The target was a DUF4258 domain-containing protein from an unclassified Hyphomicrobium.

Target sequence: MEQTTFKAICELIAQRKVRVSAHAFARCSKRGILTTEVIFGAAVGSPIEDYPDYHVGPAVLVLQYDGTNLPIHALWGLEKGTTEPAVLVTVYRPDRDEWTPDFRTRRR

Starting nanobody, numbered sequentially rather than by an antibody scheme: QVQLVESGGGSVQAGGSLRLSCAASGSTSSLFLMGWFRQAPGKEREGVAALDTLTGRTYYADSVKGRFTVSLDNAKNTVYLQMNSLKPEDTALYYCAAADSLTSRWDVPEKYDYWGQGTQVTVSA

Structure prediction before any mutation:
Amino acid sequence: MEQTTFKAICELIAQRKVRVSAHAFARCSKRGILTTEVIFGAAVGSPIEDYPDYHVGPAVLVLQYDGTNLPIHALWGLEKGTTEPAVLVTVYRPDRDEWTPDFRTRRR
Amino acid sequence: QVQLVESGGGSVQAGGSLRLSCAASGSTSSLFLMGWFRQAPGKEREGVAALDTLTGRTYYADSVKGRFTVSLDNAKNTVYLQMNSLKPEDTALYYCAAADSLTSRWDVPEKYDYWGQGTQVTVSA
């Protein structure tokens, strides 16, 4: 797991240097997920997949839980060539037909 | 939203080659899986090839492995399907599809959110 991206994301969130993408905002609205819970839940979340070579910029998939203890996956990134802000790229509730019961590993 | 436009279809003799293109426009930065499906008359739509934009991983149906190659030009937001050693059984309407969710079920049409109009490929004996 590449911890550099996740660590940078958490530092930027602590500084309130965060942008919610239009896609992530729409996904949160559609799913009844509060963007503030995603933003401030990231630091206690678990990075589960790393995408250092994503062409938009490095990204990390983070397992988080909302205020009702339901799992969410949040894709956080930094745009290529930038040091800020932390970008919430997308959010979804993990599907059990694609993820193991702990929501950390993809089913094959 | 996202719009997908296919091009490059046509008629070719068996053994020939074609290159299909799928230009994506709109909110393309959130497309995490891009793929190709095909449907022959009287048959169900089947997955042909796909590319995971986060990892670069590619997927292929067994019937096309070694003959078809999927690739992505990020600068042009265009996915390609290079089809070599074409066979009459490759004759079908080819569709480009894209998913704005993180799925690895590349050959399941219901996992894709956006679809092109289709481009016809006809391979004569």

All structures and effects on binding are computational predictions, presumably reasonable, but none was measured.

## Design 1

The binder replacements p.Ser30Gly + p.Leu102Phe + p.Ser104Asn were predicted to impair binding severely. Gly30 retained little of serine's contact with target His23. Phe102 stayed against target Tyr92 but exchanged Leu61 for Trp99 and Arg106, while Asn104 added a hydrogen bond to the target's Arg107 backbone. Binder Asn74 and Arg105 lost polar contacts, so the gains may have come at the expense of the wider fit. The starting nanobody remained the current lead.

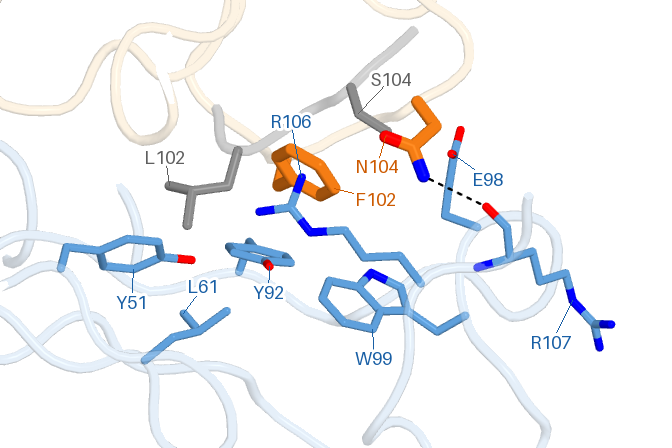
Close-up of p.Leu102Phe + p.Ser104Asn with target Leu61, Tyr92, Glu98, Trp99, Arg106 and Arg107, showing old side chains in gray, new ones in orange and target residues in blue. These views use one predicted model apiece and draw its polar contacts as dashes; the discussion ignores those that don't recur across predictions.

## Design 2

With p.Thr53Met + p.Ser104Arg + p.Arg105Asn, the modelled interface improved. Asn105 gave up arginine's salt bridge to target Asp97 but hydrogen-bonded to Glu98 and Arg108, and binder Asp107 gained a salt bridge to that same arginine. A neutral amide plausibly suited this mixture of charges. Arg104 kept the backbone bond to target Glu98 and lay against Arg106 despite their like charges, while Met53 remained peripheral. All three replacements entered the current lead, their contributions unresolved.

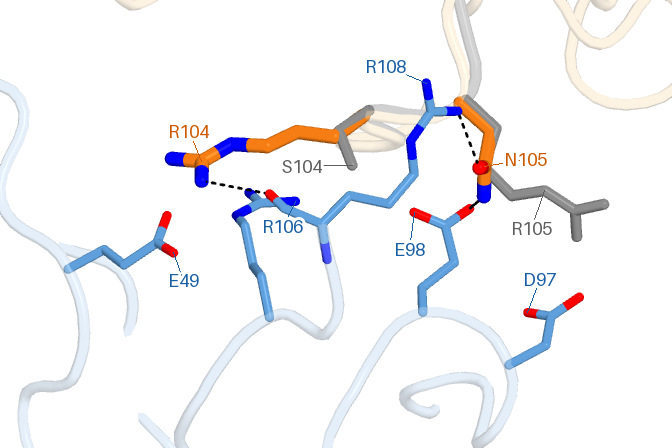
Close-up of p.Ser104Arg + p.Arg105Asn with target Glu49, Asp97, Glu98, Arg106 and Arg108.

## Design 3

The pair p.Thr55Phe + p.Asn105Tyr was computed to be unfavorable and was not retained. Phe55 touched target Tyr51, as threonine had. Tyr105 lay across target Asp97, Glu98 and Arg108 and bonded to the Asp97 backbone, but lost asparagine's hydrogen bonds to the latter two. Added surface may have been a poor substitute for those bonds.

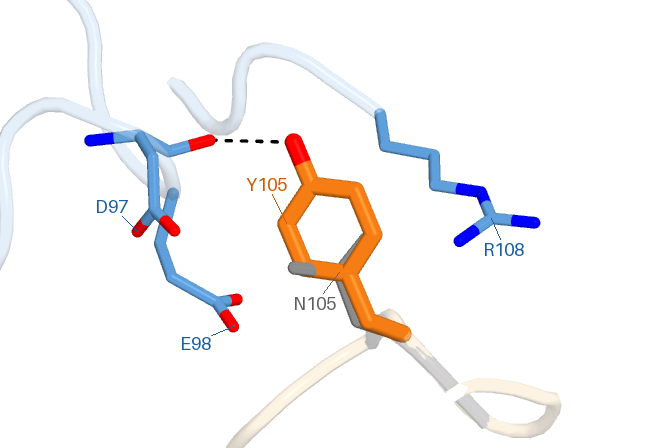
Close-up of p.Asn105Tyr with target Asp97, Glu98 and Arg108.

## Design 4

The design carrying p.Ser29Asn + p.Thr55Ser was predicted to bind better and became the current lead. Asn29 only grazed target Tyr54 and Val56, and Ser55 made less contact with target Tyr51 than threonine had. Binder Leu54, however, now reached target Leu75. A smaller neighbor may have let this leucine settle against the hydrophobic surface, although neither replacement was tested alone.

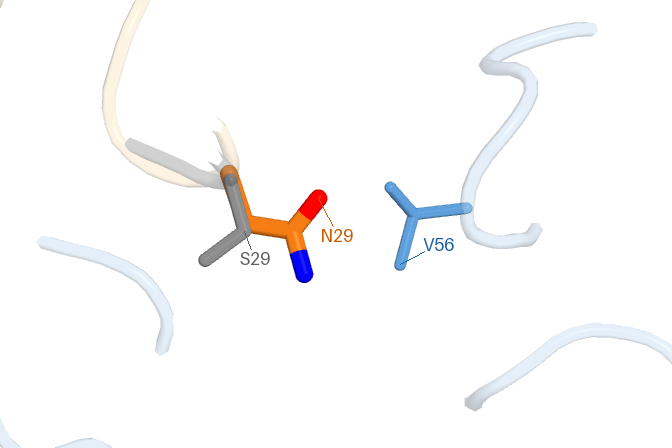
Close-up of p.Ser29Asn with target Val56.

## Design 5

Binding was predicted to be far worse with p.Ser30Asn + p.Ser55Phe, and the current lead was kept. No reliable placement on the target emerged, so the new contacts could not be assessed. Both replacements enlarged small serines, one against target His23 and the other near target Tyr51, making crowding a possible cause.

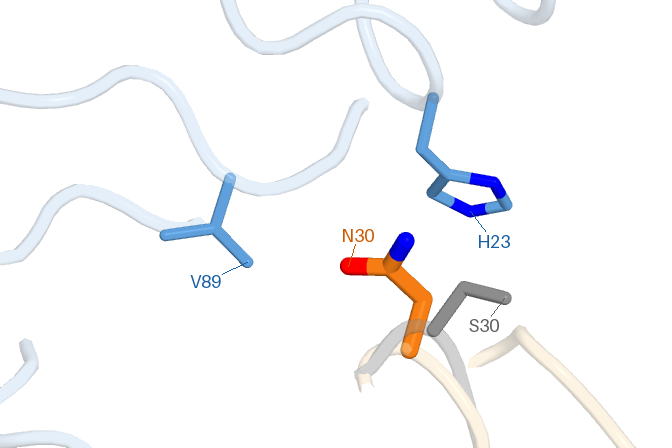
Close-up of p.Ser30Asn with target His23 and Val89.

## Design 6

The combination p.Leu54Phe + p.Asp100Trp + p.Asp107Ser was computed to be highly unfavorable and was discarded. The binding arrangement became too uncertain to interpret. In the current lead, Asp100 and Asp107 formed salt bridges with target Arg27 and Arg108, respectively, which neither neutral replacement could supply. Leu54 had also fitted among target Tyr51, Tyr54 and Leu75, where a rigid ring might be harder to accommodate.

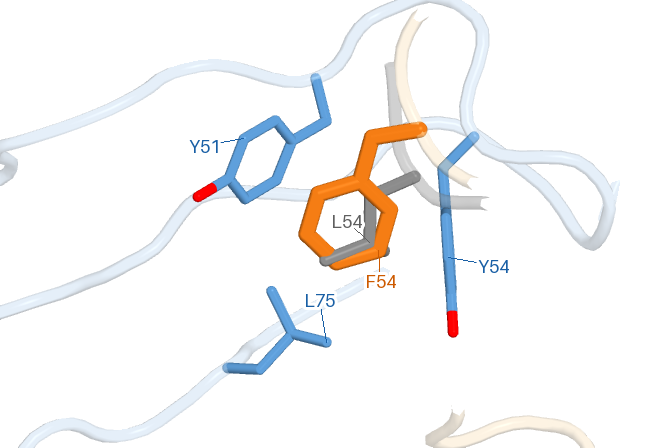
Close-up of p.Leu54Phe with target Tyr51, Tyr54 and Leu75.

## Design 7

After p.Leu102Pro + p.Arg104Leu, the modelled interface deteriorated sharply. Pro102 touched target Thr90 and Tyr92 but lost leucine's contact with Leu61 and its backbone hydrogen bond to Arg106. Proline lacks an amide hydrogen and restricts the backbone, which may have strained CDR3. Leu104 kept the backbone bond to target Glu98 and added one to Arg108, but lacked the salt bridge to Glu49 that Arg104 made in the current lead. Neither replacement was kept.

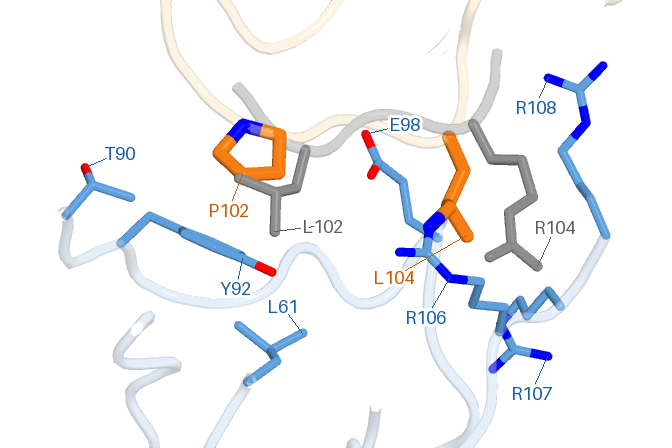
Close-up of p.Leu102Pro + p.Arg104Leu with target Leu61, Thr90, Tyr92, Glu98, Arg106 and Arg108.

## Design 8

A large loss of binding was predicted for p.Leu102Asp + p.Thr103Ile + p.Asp107Gly, leaving the current lead in place. Asp102 formed a salt bridge with target Arg31, while Ile103 took over leucine's contacts with target Leu61 and Tyr92, suggesting a rearranged loop. Threonine's hydrogen bond to target Glu98 disappeared, as did the side-chain bonds of binder Asn105, and Gly107 could not pair with target Arg108. The new pairings apparently did not make up for this disrupted polar network.

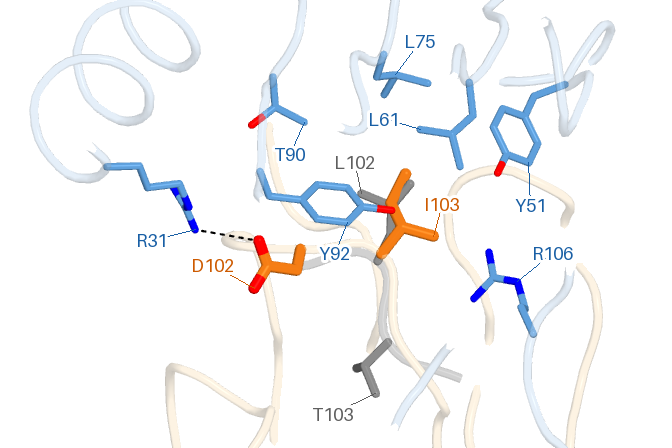
Close-up of p.Leu102Asp + p.Thr103Ile with target Arg31, Leu61, Tyr92 and Arg106.

## Design 9

The replacements p.Leu102Met + p.Arg104Lys were computed to be strongly unfavorable and were dropped. Met102 preserved the contacts with target Leu61 and Tyr92 and added Tyr51, but lost the backbone bond to Arg106. Lys104 kept the positive charge without reproducing the salt bridge to target Glu49. Both exchanges were chemically conservative, so shape or flexibility may have mattered, though the contacts only partly explained so large an effect.

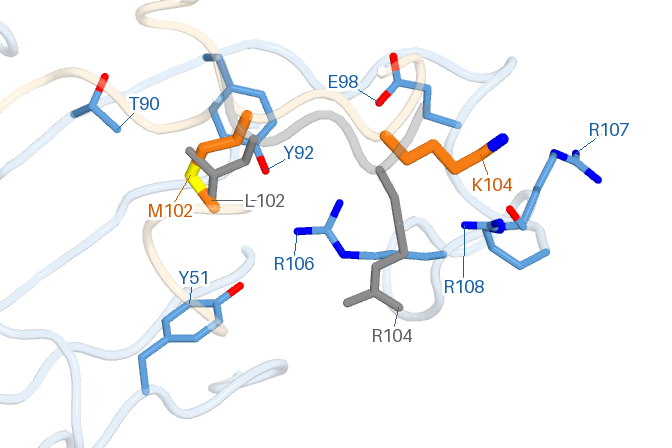
Close-up of p.Leu102Met + p.Arg104Lys with target Tyr51, Tyr92, Glu98, Arg106 and Arg108.

## Design 10

With p.Leu54Val + p.Ser55Ala, the nanobody was predicted to bind much worse than the current lead, which was retained. The shorter Val54 still met target Tyr51 and Tyr54 but no longer reached Leu75, and Ala55 made no persistent contact. In CDR3, Arg104 lost its backbone bond to target Glu98 and Asp107 its salt bridge to target Arg108. An underfilled hydrophobic contact may have changed how the whole binder sat.

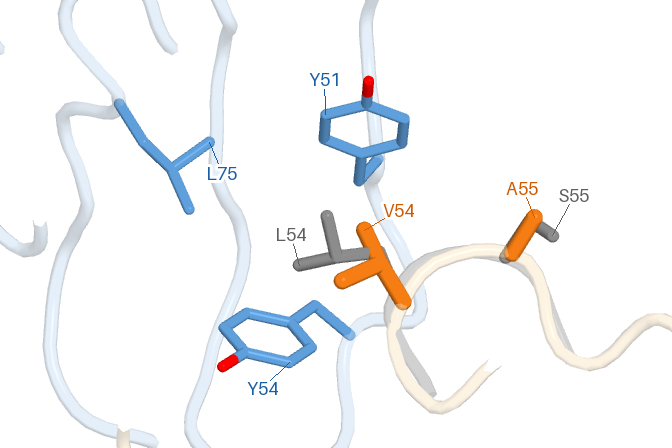
Close-up of p.Leu54Val + p.Ser55Ala with target Tyr51, Tyr54 and Leu75.

## Design 11

The set p.Leu33Phe + p.Thr103Tyr + p.Arg104Ser was predicted to impair binding greatly and was not adopted. Binder position 33 made no lasting target contact with either side chain. Tyr103 traded threonine's hydrogen bond to target Glu98 for a backbone bond to Arg106. Ser104 merely rested against that arginine, losing the links to target Glu49 and Glu98. The release of Glu98 by both positions was a plausible cause.

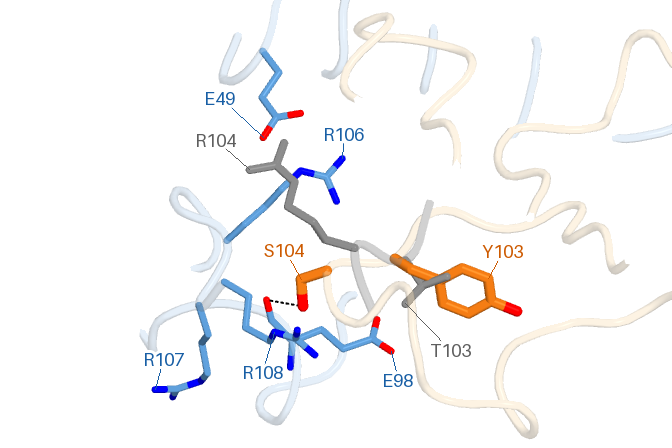
Close-up of p.Thr103Tyr + p.Arg104Ser with target Glu49, Glu98, Arg106 and Arg108.

## Design 12

Introducing p.Asn29Glu + p.Leu102Phe + p.Asp107Thr was computed to be very unfavorable, and the current lead stood. The complex had no dependable predicted geometry. Thr107 removed the charge that had paired with target Arg108, Phe102 put a ring where leucine had met target Leu61 and Tyr92, and Glu29 added a charge near target Val56. Any of these could have contributed.

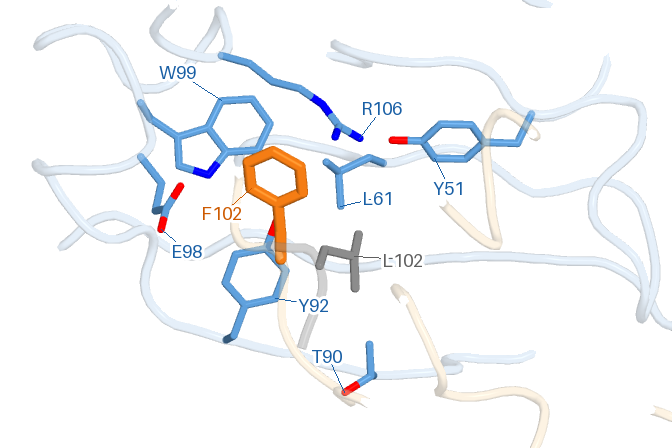
Close-up of p.Leu102Phe with target Tyr51, Leu61, Tyr92, Trp99 and Arg106.

## Design 13

The design with p.Leu54Asp + p.Asn105Thr was predicted to bind far worse and was set aside. It could not be positioned on the target with confidence. A carboxylate at binder position 54 would be costly to bury among target Tyr51, Tyr54 and Leu75, and threonine might not span target Glu98 and Arg108 as Asn105 had.

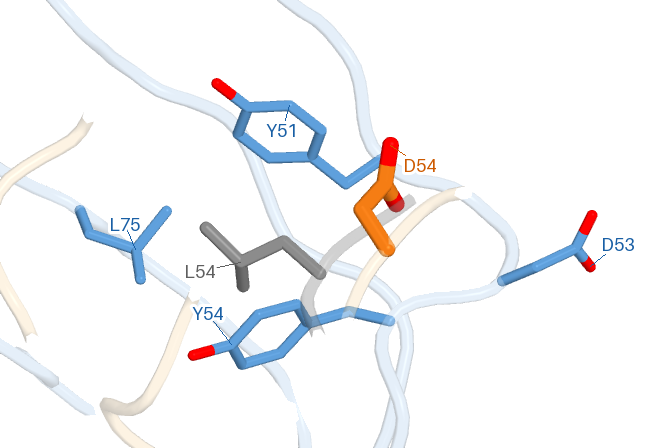
Close-up of p.Leu54Asp with target Tyr51, Asp53, Tyr54 and Leu75.

## Design 14

The modelled interface deteriorated with p.Asn29Trp + p.Arg104Thr, so neither was carried forward. Trp29 made a backbone bond to target Tyr54 and spread over Val56, Glu79 and Val89, far more than asparagine had covered. Thr104 kept the backbone bond to target Glu98 but lost Glu49 and Arg108. The contacts did not reveal which replacement was responsible, but the broader footprint brought no net predicted benefit.

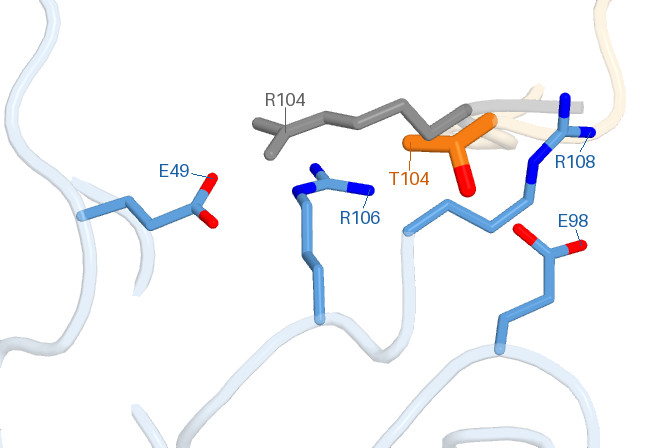
Close-up of p.Arg104Thr with target Glu49, Glu98, Arg106 and Arg108.

## Design 15

For p.Phe32Lys + p.Arg104Ser, the computed effect was strongly unfavorable, and the current lead was unchanged. Phe32 had covered target Leu75, Val89 and Thr90, whereas Lys32 only skimmed this largely nonpolar patch. Binder Ser30 lost its contact with target His23, and binder Asp100 lost its bonds to target Arg27. Ser104 gave up the salt bridge to target Glu49 but hydrogen-bonded to Glu98 and Arg106. The pattern suggested that the aromatic ring had helped hold neighboring contacts in place.

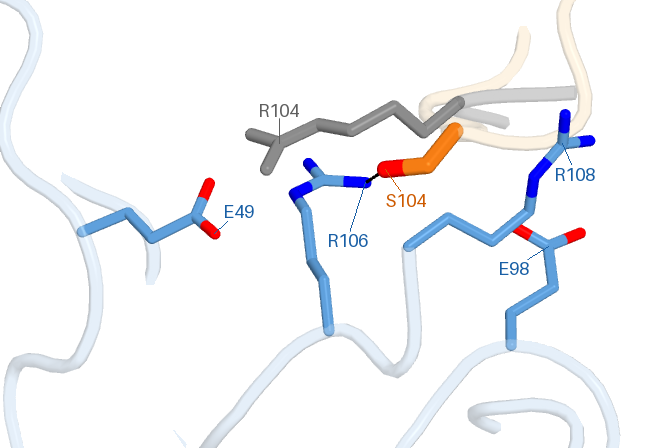
Close-up of p.Arg104Ser with target Glu49, Glu98, Arg106 and Arg108.

## Design 16

Together, p.Leu102Ile + p.Arg104Ser were predicted to improve binding, and both entered the current lead. Ile102 kept target Tyr92 and exchanged Leu61 for Leu75, joining binder Phe32 and Leu54 around that residue. Ser104, the starting residue, kept the backbone bond to target Glu98 and offered Arg106 a hydrogen bond in place of a like charge. Binder Asn29 and Ser55 settled against target Val56 and Tyr51, respectively, and binder Arg57 bonded to the target's Arg108 backbone.

The salt bridge to target Glu49 and the backbone bond from position 102 to target Arg106 were both lost, so their absence alone was unlikely to explain earlier setbacks. Since Ser104 had also appeared in designs 11 and 15, its value probably depended on the accompanying replacements.

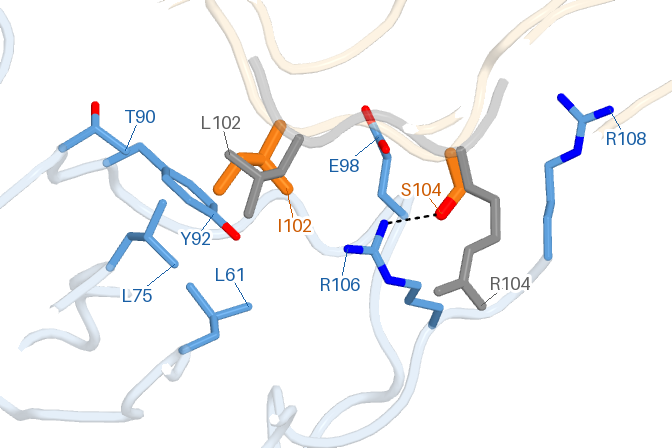
Close-up of p.Leu102Ile + p.Arg104Ser with target Leu61, Leu75, Tyr92, Glu98 and Arg106.

## Design 17

The pair p.Asp52Phe + p.Ile102Tyr was predicted to impair binding severely and was not kept. Phe52, replacing a marginally involved aspartate, gained contact with target Tyr51. Tyr102 hydrogen-bonded to target Glu49, Tyr51 and Arg106 and lay against Leu61 and Tyr92, but left Leu75. In CDR1, Asn29 lost its backbone bond to target Tyr54 and Phe32 lost target Val89. The added bulk may have satisfied local partners while displacing that loop.

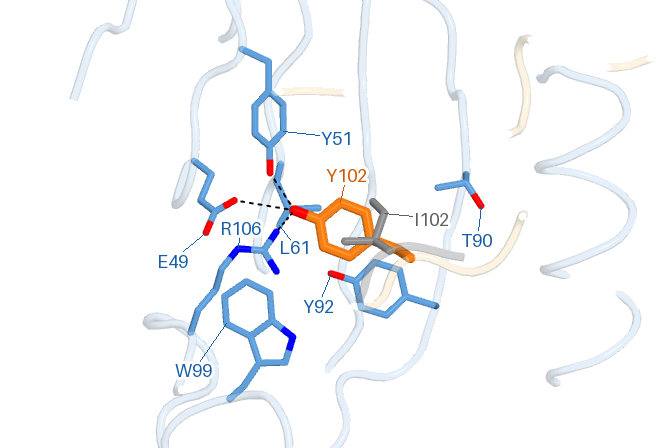
Close-up of p.Ile102Tyr with target Glu49, Tyr51, Leu61, Tyr92 and Arg106.

## Design 18

With p.Asn29Met + p.Phe32Ser + p.Ser55Tyr, the modelled interface deteriorated markedly, and the current lead was retained. The binder shifted on the target. Met29 extended to target Glu79, Val87 and Val89, and Tyr55 still touched target Tyr51. Ser32, however, made none of phenylalanine's contacts, and binder Leu54 also came away from target Leu75. As in design 15, removing the ring at position 32 appeared to loosen the hydrophobic center.

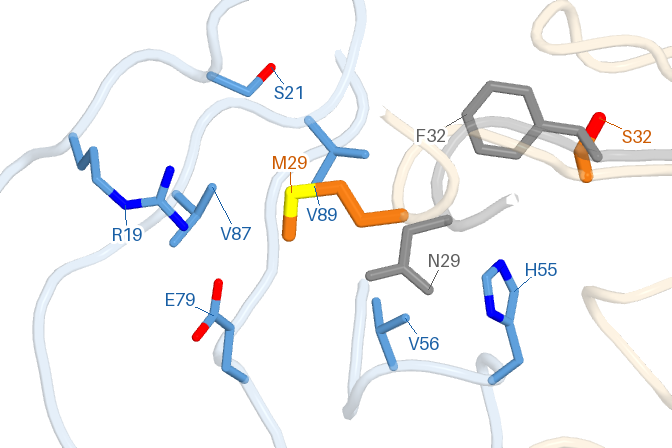
Close-up of p.Asn29Met + p.Phe32Ser with target Val56, Glu79, Val87 and Val89.

## Design 19

The replacements p.Met53Leu + p.Leu54Phe + p.Ser101Gln were computed to be highly unfavorable and were not adopted. Leu53 stayed peripheral, and Gln101 lost serine's hydrogen bond to target Arg27. Phe54 met the same target residues as leucine had, but binder Phe32 lost target Val89 and binder Ile102 lost target Leu75. The larger ring may have crowded its neighbors in the hydrophobic cluster.

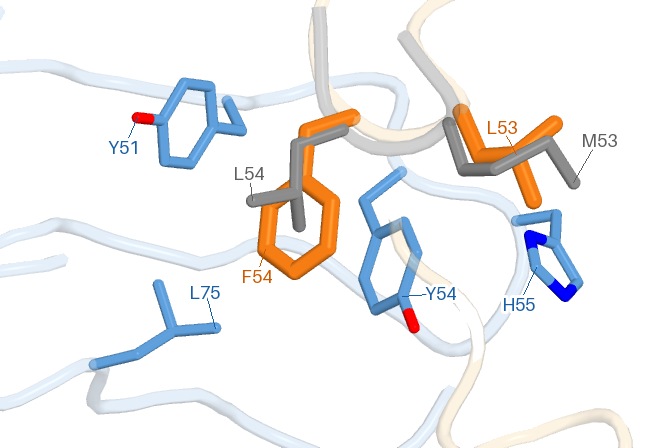
Close-up of p.Met53Leu + p.Leu54Phe with target Tyr51, Tyr54, His55 and Leu75.

## Final design and target preferences

Design 16 was the best overall, with a confidently modelled interface, and was predicted to bind far better than the starting nanobody. It carried p.Ser29Asn + p.Thr53Met + p.Thr55Ser + p.Leu102Ile + p.Arg105Asn, position 104 having returned to serine.

Final sequence: QVQLVESGGGSVQAGGSLRLSCAASGSTNSLFLMGWFRQAPGKEREGVAALDMLSGRTYYADSVKGRFTVSLDNAKNTVYLQMNSLKPEDTALYYCAAADSITSNWDVPEKYDYWGQGTQVTVSA

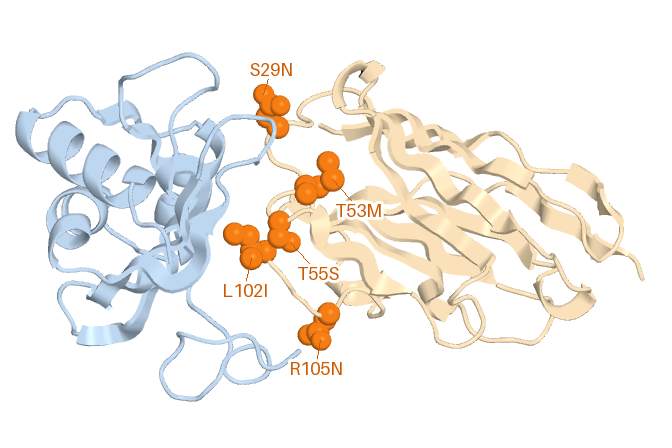
The whole final complex, with the target in pale blue, the binder in pale orange and side chains that differ from the start as orange spheres.

Because every design combined replacements, the preferences at individual positions remained inferences. The predictions favored a closely fitted hydrophobic cluster around target Leu75. Binder Phe32 supplied a ring that also covered target Val89 and Thr90, Leu54 a medium-sized aliphatic chain against target Tyr51 and Tyr54, and Ile102 a branched one against target Tyr92.

Around this cluster, the predictions favored compact polar residues: binder Asn29 at target Tyr54 and Val56, Ser30 at target His23, Ser55 at target Tyr51 and Ser101 at target Arg27. Binder Thr103, Ser104 and Asn105 held target Glu98 through side-chain and backbone hydrogen bonds, with the latter two also engaging target Arg106 and Arg108, respectively. Position 104 could accommodate arginine as well. Charge was best placed opposite a partner, with binder Asp100 facing target Arg27, Asp107 facing target Arg108 and Lys111 facing target Glu98.

The predictions disfavored designs that removed the ring at binder position 32, changed the size or polarity of Leu54, placed aromatics at 55, 102, 103 or 105, or neutralized Asp100 or Asp107. Proline, aspartate and methionine at 102 also appeared only in designs predicted to bind much worse. Extra local contacts were generally not favored when they came with a looser hydrophobic cluster or lost hydrogen bonds to target Glu98.